Side-chain substitutions in a nanobody against a bacterial UPF0033 domain-containing protein

The site on this bacterial UPF0033 domain-containing protein mixes oily and polar chemistry. A helix presents methionine and isoleucine close to arginine and glutamine, and a neighboring strand carries aliphatic side chains and an aspartate. A binder has to cover the nonpolar surface while compensating any polar groups that it cuts off from water.

The target sequence is: MESLKSDLVLDCKGVLCPMPVIRISQAIKTIGVGQILEMQTTDPGSRPDMEAWTKQTGHELLASREASGVYTFYVRRTK

The starting nanobody (VHH) sequence is: QLQLVESGGGLVQAGGSLRLSCTASGSVALMGWFRQGPGKEREFVAVIYVNSGGTIYVDSVKGRFTISRDNAKNTLYLQMNSLKSEDTAVYYCAADSIYRRTVGMYWGKGTRVTVSS

A model of the two together, with the target as the first chain:
Amino acid sequence: MESLKSDLVLDCKGVLCPMPVIRISQAIKTIGVGQILEMQTTDPGSRPDMEAWTKQTGHELLASREASGVYTFYVRRTK
Amino acid sequence: QLQLVESGGGLVQAGGSLRLSCTASGSVALMGWFRQGPGKEREFVAVIYVNSGGTIYVDSVKGRFTISRDNAKNTLYLQMNSLKSEDTAVYYCAADSIYRRTVGMYWGKGTRVTVSS
């Protein structure tokens, strides 16, 4: 946590697949290249979806965490 | 707060058509439709990105449903053709707002669609 700050928080708690990926695809465009988006989810399917999405788009998955049923993803916009 | 008001649901025979509408009370970055059938979880149907006009559909509705938007009226549409009994559900409008540090989704209260065979 100490090295990660977020410039935008996308709240996807209680949101079913595929909406976290659909929402981050739009939200990532609202921050600058090099900036960090934090997304929070509760659907366990969000982990493989986010791994696939970052690989496909080239955005950088900086961290993937889980606590108390909440998944938190930190993604840097690369382009 | 952003409000979403759906309309256009009703009873229709299989093979028929309906058009759903959803009006948003403020600026949105995307809008979409979900549905919840009897005894099922709410599932994704379609989404449209407001700025690009890009659309995404669940496979089961491709070729039959068309999502569109009237930007002047801030109104989302879902044209549903070739309806099947499995399309029976409460249809919910959903949207993301923009211009916030933390962004959550907004939901309408739903409009019921019943497809009789």

All structures and outcomes here are computed rather than measured, with each change in binding reflecting how a structure prediction model rates that variant's interface. Numbering is sequential along each chain and follows no antibody scheme. Target residues are always labeled as such, and all others belong to the binder. Each design is made from, and compared with, the best so far, called the working design.

The first design combines G104R and M105V and is predicted to strengthen binding greatly. G104 only grazes target D11 and R23, and R104 only grazes target R23. M105 lies against target V15, M19 and R23, whereas the shorter valine hardly reaches the arginine. Elsewhere, A29 gains contact with target Q26, L30 with target I22, and I98 with target L8, while the V103 backbone loses a hydrogen bond to target R23. The interface may be settling differently, but neither substitution can be credited alone. Both enter the working design.

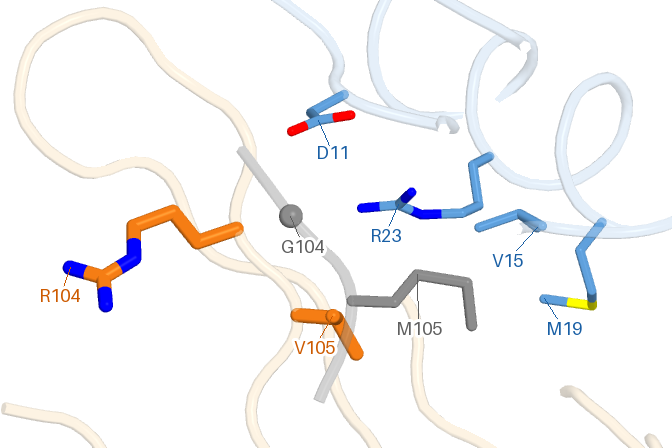
G104R and M105V beside target D11, V15, M19 and R23, with old side chains in gray, new ones in orange and target residues in blue. These views use one predicted model apiece and draw its polar contacts as dashes; the text goes by what most predictions agree on, which may be fewer bonds.

A29Y leaves predicted binding about the same. Alanine touches target Q26, and the tyrosine extends that contact to target A27 and T30. However, Y49 loses its hydrogen bond to the backbone of target I22, and T102 comes away from target V9. The gains and losses may cancel, and the working design keeps alanine.

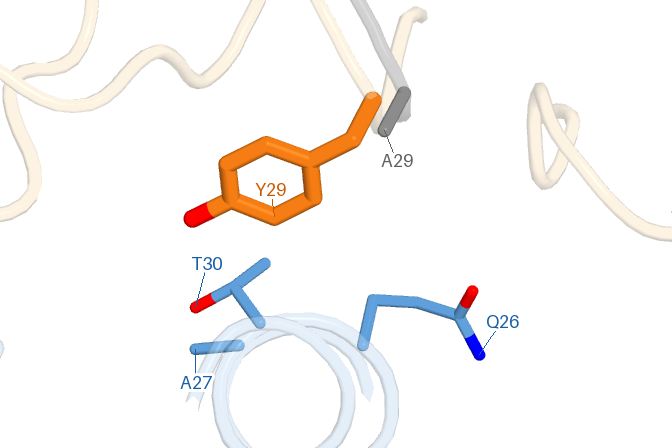
A29Y with target Q26, A27 and T30.

With D96S, the nanobody is far less likely to bind, by the model. The aspartate forms a salt bridge with target R23, which a short, neutral serine cannot reproduce. The model finds no reliable placement for this variant, so the lost charge pair is an inferred cause. D96 stays.

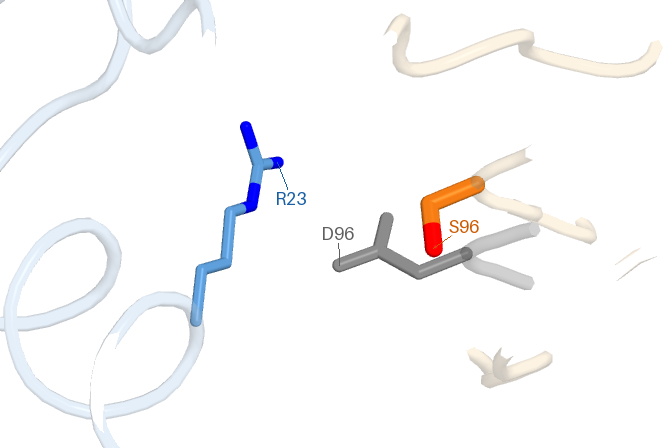
D96S beside target R23.

V103I makes no appreciable difference to predicted binding. Valine rests on target L8 and L10 and shares a backbone hydrogen bond with target V9. Isoleucine keeps these, reaches target A27 and shows a backbone bond to target D11, while I98 loses contact with target T30. There seems to be room for an extra carbon but no net benefit, so valine remains.

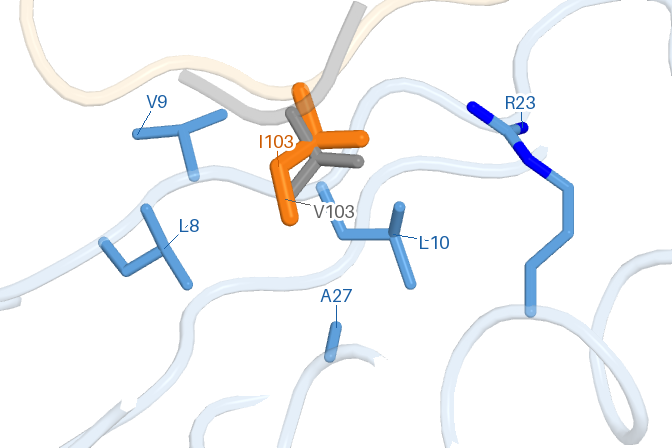
V103I among target L8, V9, L10, R23 and A27.

A29T is predicted to strengthen binding. Both alanine and threonine sit against target Q26, so the contacts do not explain the gain. A small polar side chain may simply be a better neighbor for glutamine. T29 joins R104 and V105 in the working design.

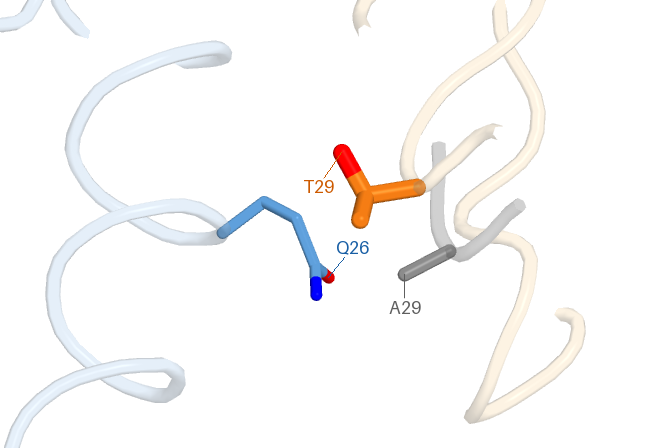
A29T next to target Q26.

L30F sharply weakens predicted binding. Leucine fits against target I22 and R23, whereas phenylalanine trades the isoleucine for target M19, and T29 parts from target Q26. Both side chains are hydrophobic, which suggests that the trouble lies in the size and shape of the ring. Leucine is retained.

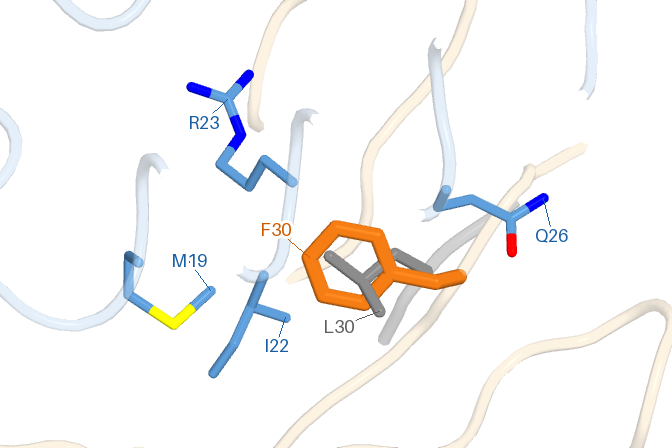
L30F with target M19, I22, R23 and Q26.

The R101M design is less likely to bind, by the model. The backbone hydrogen bond to target V9 survives and methionine adds contact with target D7, but T29 loses target Q26. Removing a positive charge near an acidic residue could be unfavorable, although R101 shows no salt bridge there. The working design keeps arginine.

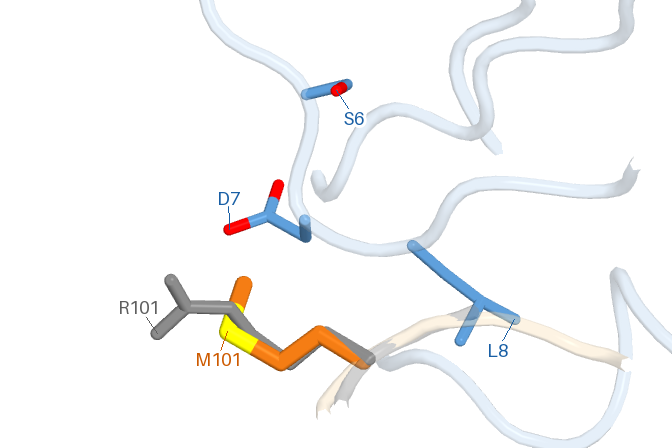
R101M alongside target S6, D7 and L8.

V103L is predicted to weaken binding. Leucine preserves the backbone pairing with target V9 and D11 and the contact with target L10, but exchanges target L8 for target A27. Its backbone also bonds to target R23, which V105 now touches. Meanwhile T29 loses target Q26 and I98 loses target T30. Since isoleucine is tolerated, branching at the beta carbon, which generally suits strands, may matter here. Valine stays.

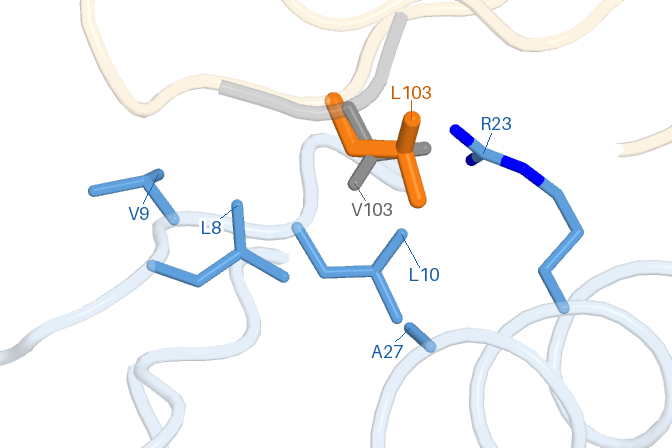
V103L among target L8, V9, L10, R23 and A27.

Pairing Y49T with R101V brings a large drop in predicted binding. The tyrosine spans target I22 and Q26, while threonine reaches only the glutamine. V101 maintains the backbone bond to target V9 without the arginine's charge, and T29 loses target Q26. Reduced coverage of the helix is a plausible cause, but the effects cannot be separated, and neither substitution is kept.

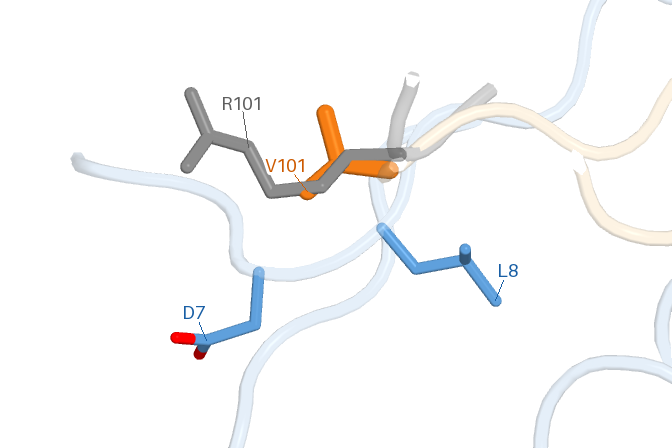
R101V with target D7 and L8.

V103E makes binding far less likely, by the model. Valine lies against target L8 and L10 while its backbone pairs with target V9 and D11, and the glutamate variant yields no dependable complex to compare. Burying a carboxylate against leucines would probably carry a heavy cost in lost hydration. The substitution is dropped.

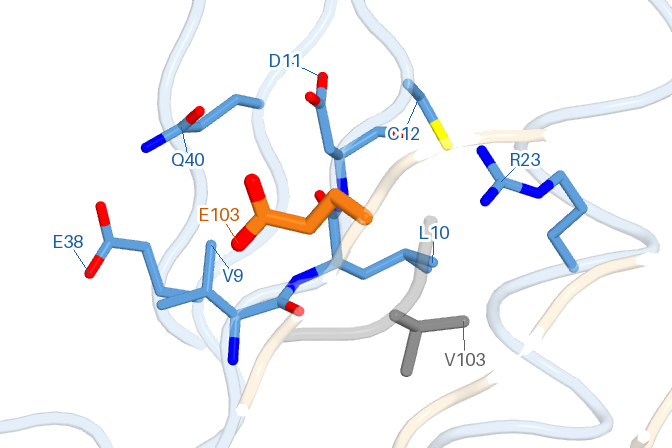
V103E laid onto the earlier design's pose, with target V9, L10, D11, C12, R23, E38 and Q40.

D96E is predicted to weaken binding severely. Aspartate both rests against target R23 and forms a salt bridge with it, whereas this variant cannot be placed with confidence. Glutamate has the same charge and one more methylene, so reach and geometry appear to matter. The working design is unchanged.

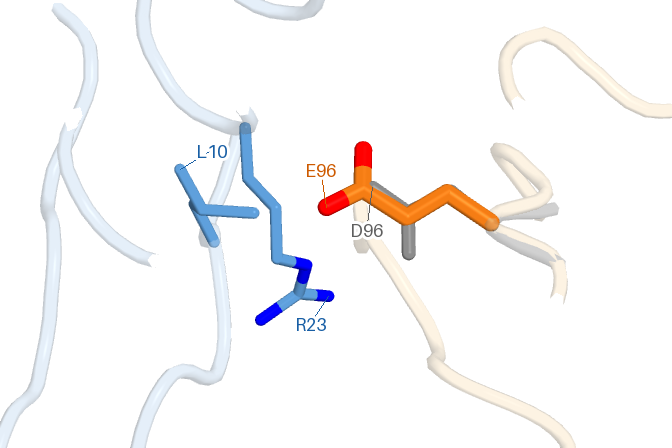
D96E laid onto the earlier design's pose, with target L10 and R23.

For Y49R, the model predicts much weaker binding. Arginine retains the tyrosine's contact with target Q26 but gives up target I22 and brings a positive charge close to target K29. T29 also loses target Q26. Charge repulsion and lost nonpolar contact probably both contribute, and Y49 remains.

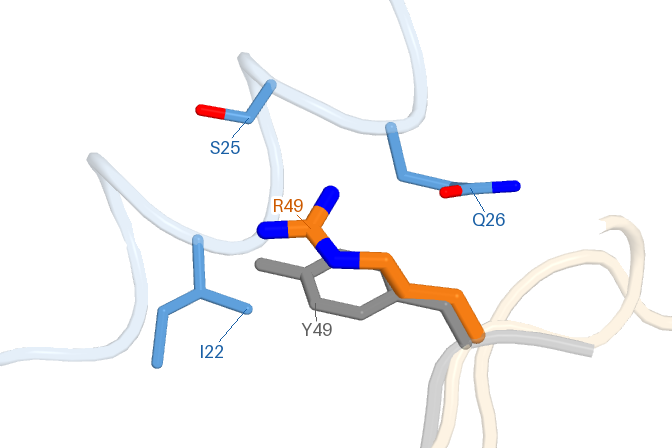
Y49R facing target I22, S25 and Q26.

D96S, now made with T29 present, is again far less likely to bind, by the model. The aspartate's close contact and salt bridge with target R23 give way to a complex too uncertain to interpret. Threonine at position 29 apparently does not offset the loss, and D96 is kept.

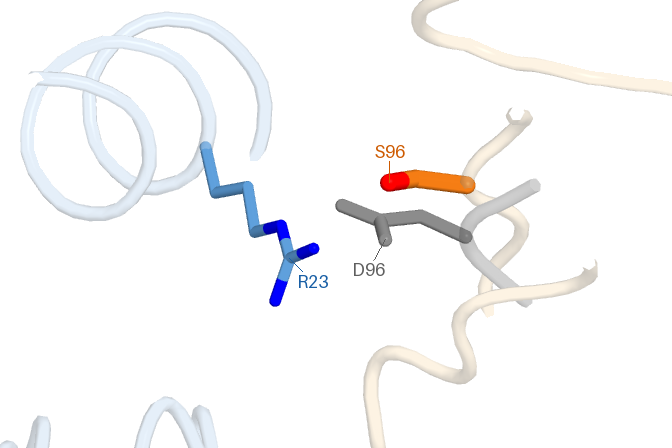
D96S and target R23.

L30D greatly weakens predicted binding. Where leucine covers target I22 and R23, aspartate only brushes target Q26. Other contacts go too: T29 with target Q26, V47 with target I22, and I98 with target T30. The acid forms no salt bridge with the nearby arginine, which suggests that this position is suited to nonpolar packing. Leucine stays.

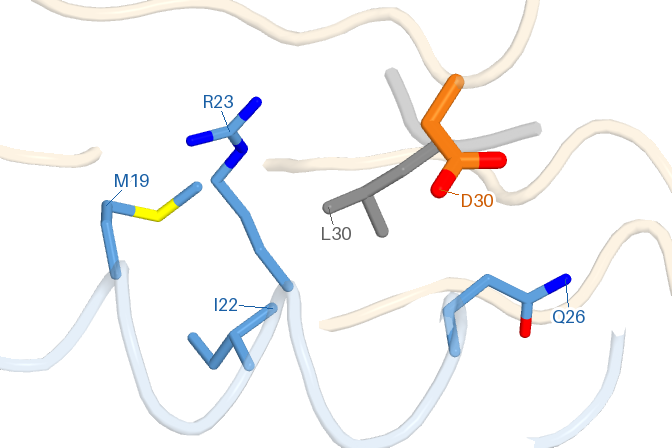
L30D with target M19, I22, R23 and Q26.

V105M is predicted to strengthen binding by a wide margin. Valine scarcely reaches target R23, while the restored methionine lies against both target M19 and R23. Its long, flexible side chain probably fills space that valine leaves open. This also hints that G104R drove the gain of the first design, although it is never tested alone. The working design now carries T29, R104 and M105.

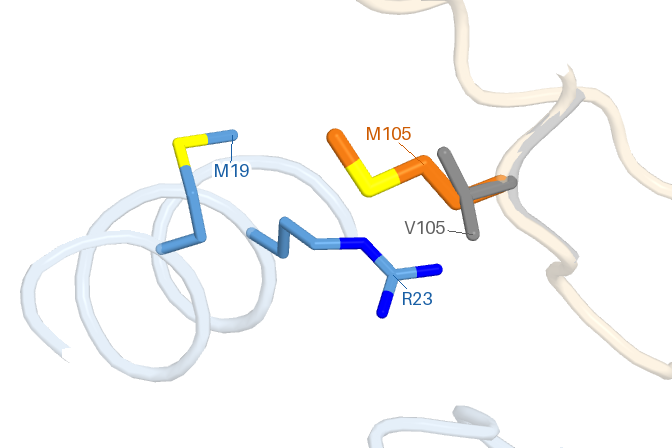
V105M beside target M19 and R23.

Together, T29E and V103K make the nanobody far less likely to bind, by the model. Beforehand, T29 touches target Q26, and V103 sits on target L8 and L10 with its backbone paired to the strand. Afterward there is no trustworthy arrangement to inspect. A charge at position 103 is a reasonable suspect given V103E, but T29E may contribute. Neither is carried forward.

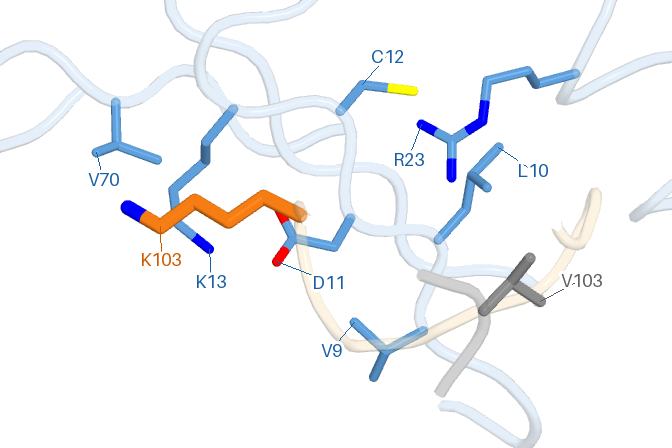
V103K laid onto the earlier design's pose, with target V9, L10, D11, C12, K13, R23 and V70.

Predicted binding falls steeply with D96Q. Glutamine can form hydrogen bonds, but it is longer than aspartate and lacks the charge for the salt bridge to target R23. The model settles on no convincing complex, so that explanation rests on chemistry alone. Aspartate is retained.

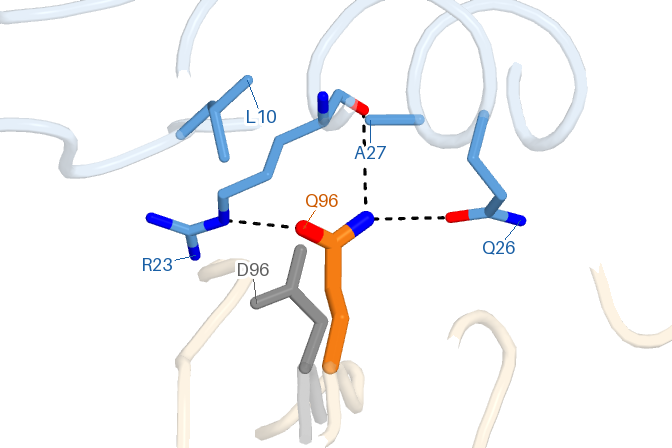
D96Q with target L10, R23, Q26 and A27.

The combination of I98S and R101W is predicted to weaken binding greatly. In the working design, I98 leans on target T30 and the R101 backbone bonds to target V9, but the variant's contacts cannot be read reliably. Serine removes nonpolar surface and tryptophan replaces a flexible cation with a bulky ring, so either or both could be responsible. Both are set aside.

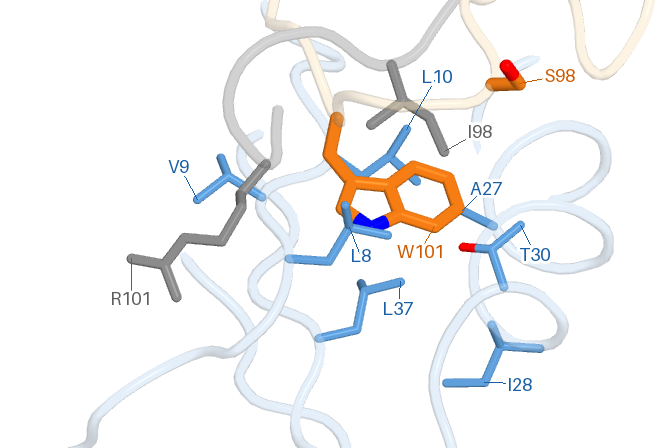
I98S and R101W laid onto the earlier design's pose, with target L8, V9, L10, A27, I28, T30 and L37.

D96E, repeated with M105 in place, is once more far less likely to bind, by the model. This time glutamate keeps the aspartate's contact and salt bridge with target R23, and the V103 backbone gains a hydrogen bond to that arginine. These contacts do not account for the loss, though the longer side chain may fit only with strain. D96 stays.

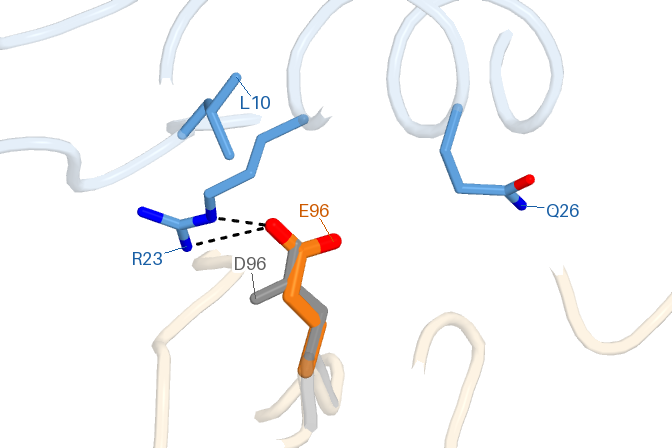
D96E with target L10, R23 and Q26.

The best design overall is the one produced by V105M. It differs from the start only by A29T and G104R, has a confidently modelled interface, and is predicted to bind much more strongly. In this complex R104 forms a salt bridge with target D11, a plausible source of some of the gain.

Its sequence is: QLQLVESGGGLVQAGGSLRLSCTASGSVTLMGWFRQGPGKEREFVAVIYVNSGGTIYVDSVKGRFTISRDNAKNTLYLQMNSLKSEDTAVYYCAADSIYRRTVRMYWGKGTRVTVSS

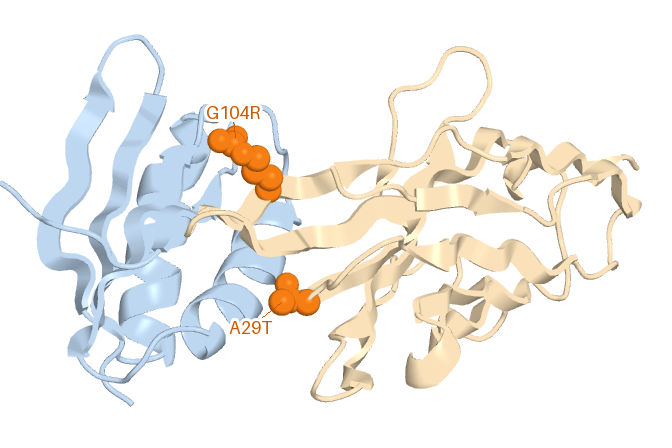
The whole final complex, with the target in pale blue, the binder in pale orange and the side chains that differ from the start as orange spheres.

On the target helix, the predictions favor an aspartate at position 96 paired with target R23, with nonpolar side chains around it. Leucine is preferred at 30, methionine at 105 to reach target M19, and tyrosine at 49 to span target I22 and Q26. Threonine is the best residue tried at 29. F34, F44, V47 and I56 cover the patch formed by target P18, M19 and I22, though no substitution tests them.

Along the target strand, the predictions favor backbone pairing through positions 101 and 103, with valine or isoleucine at 103 against target L8 and L10. Arginine is preferred at 101. Arginine at 104 near target D11 and isoleucine at 98 against target T30 also belong to the favored design, with support only from paired substitutions. By the model, the things to avoid are replacing D96, even with glutamate, putting a charge or a leucine at 103, an aromatic ring or an acid at 30, and a positive charge at 49 near target K29.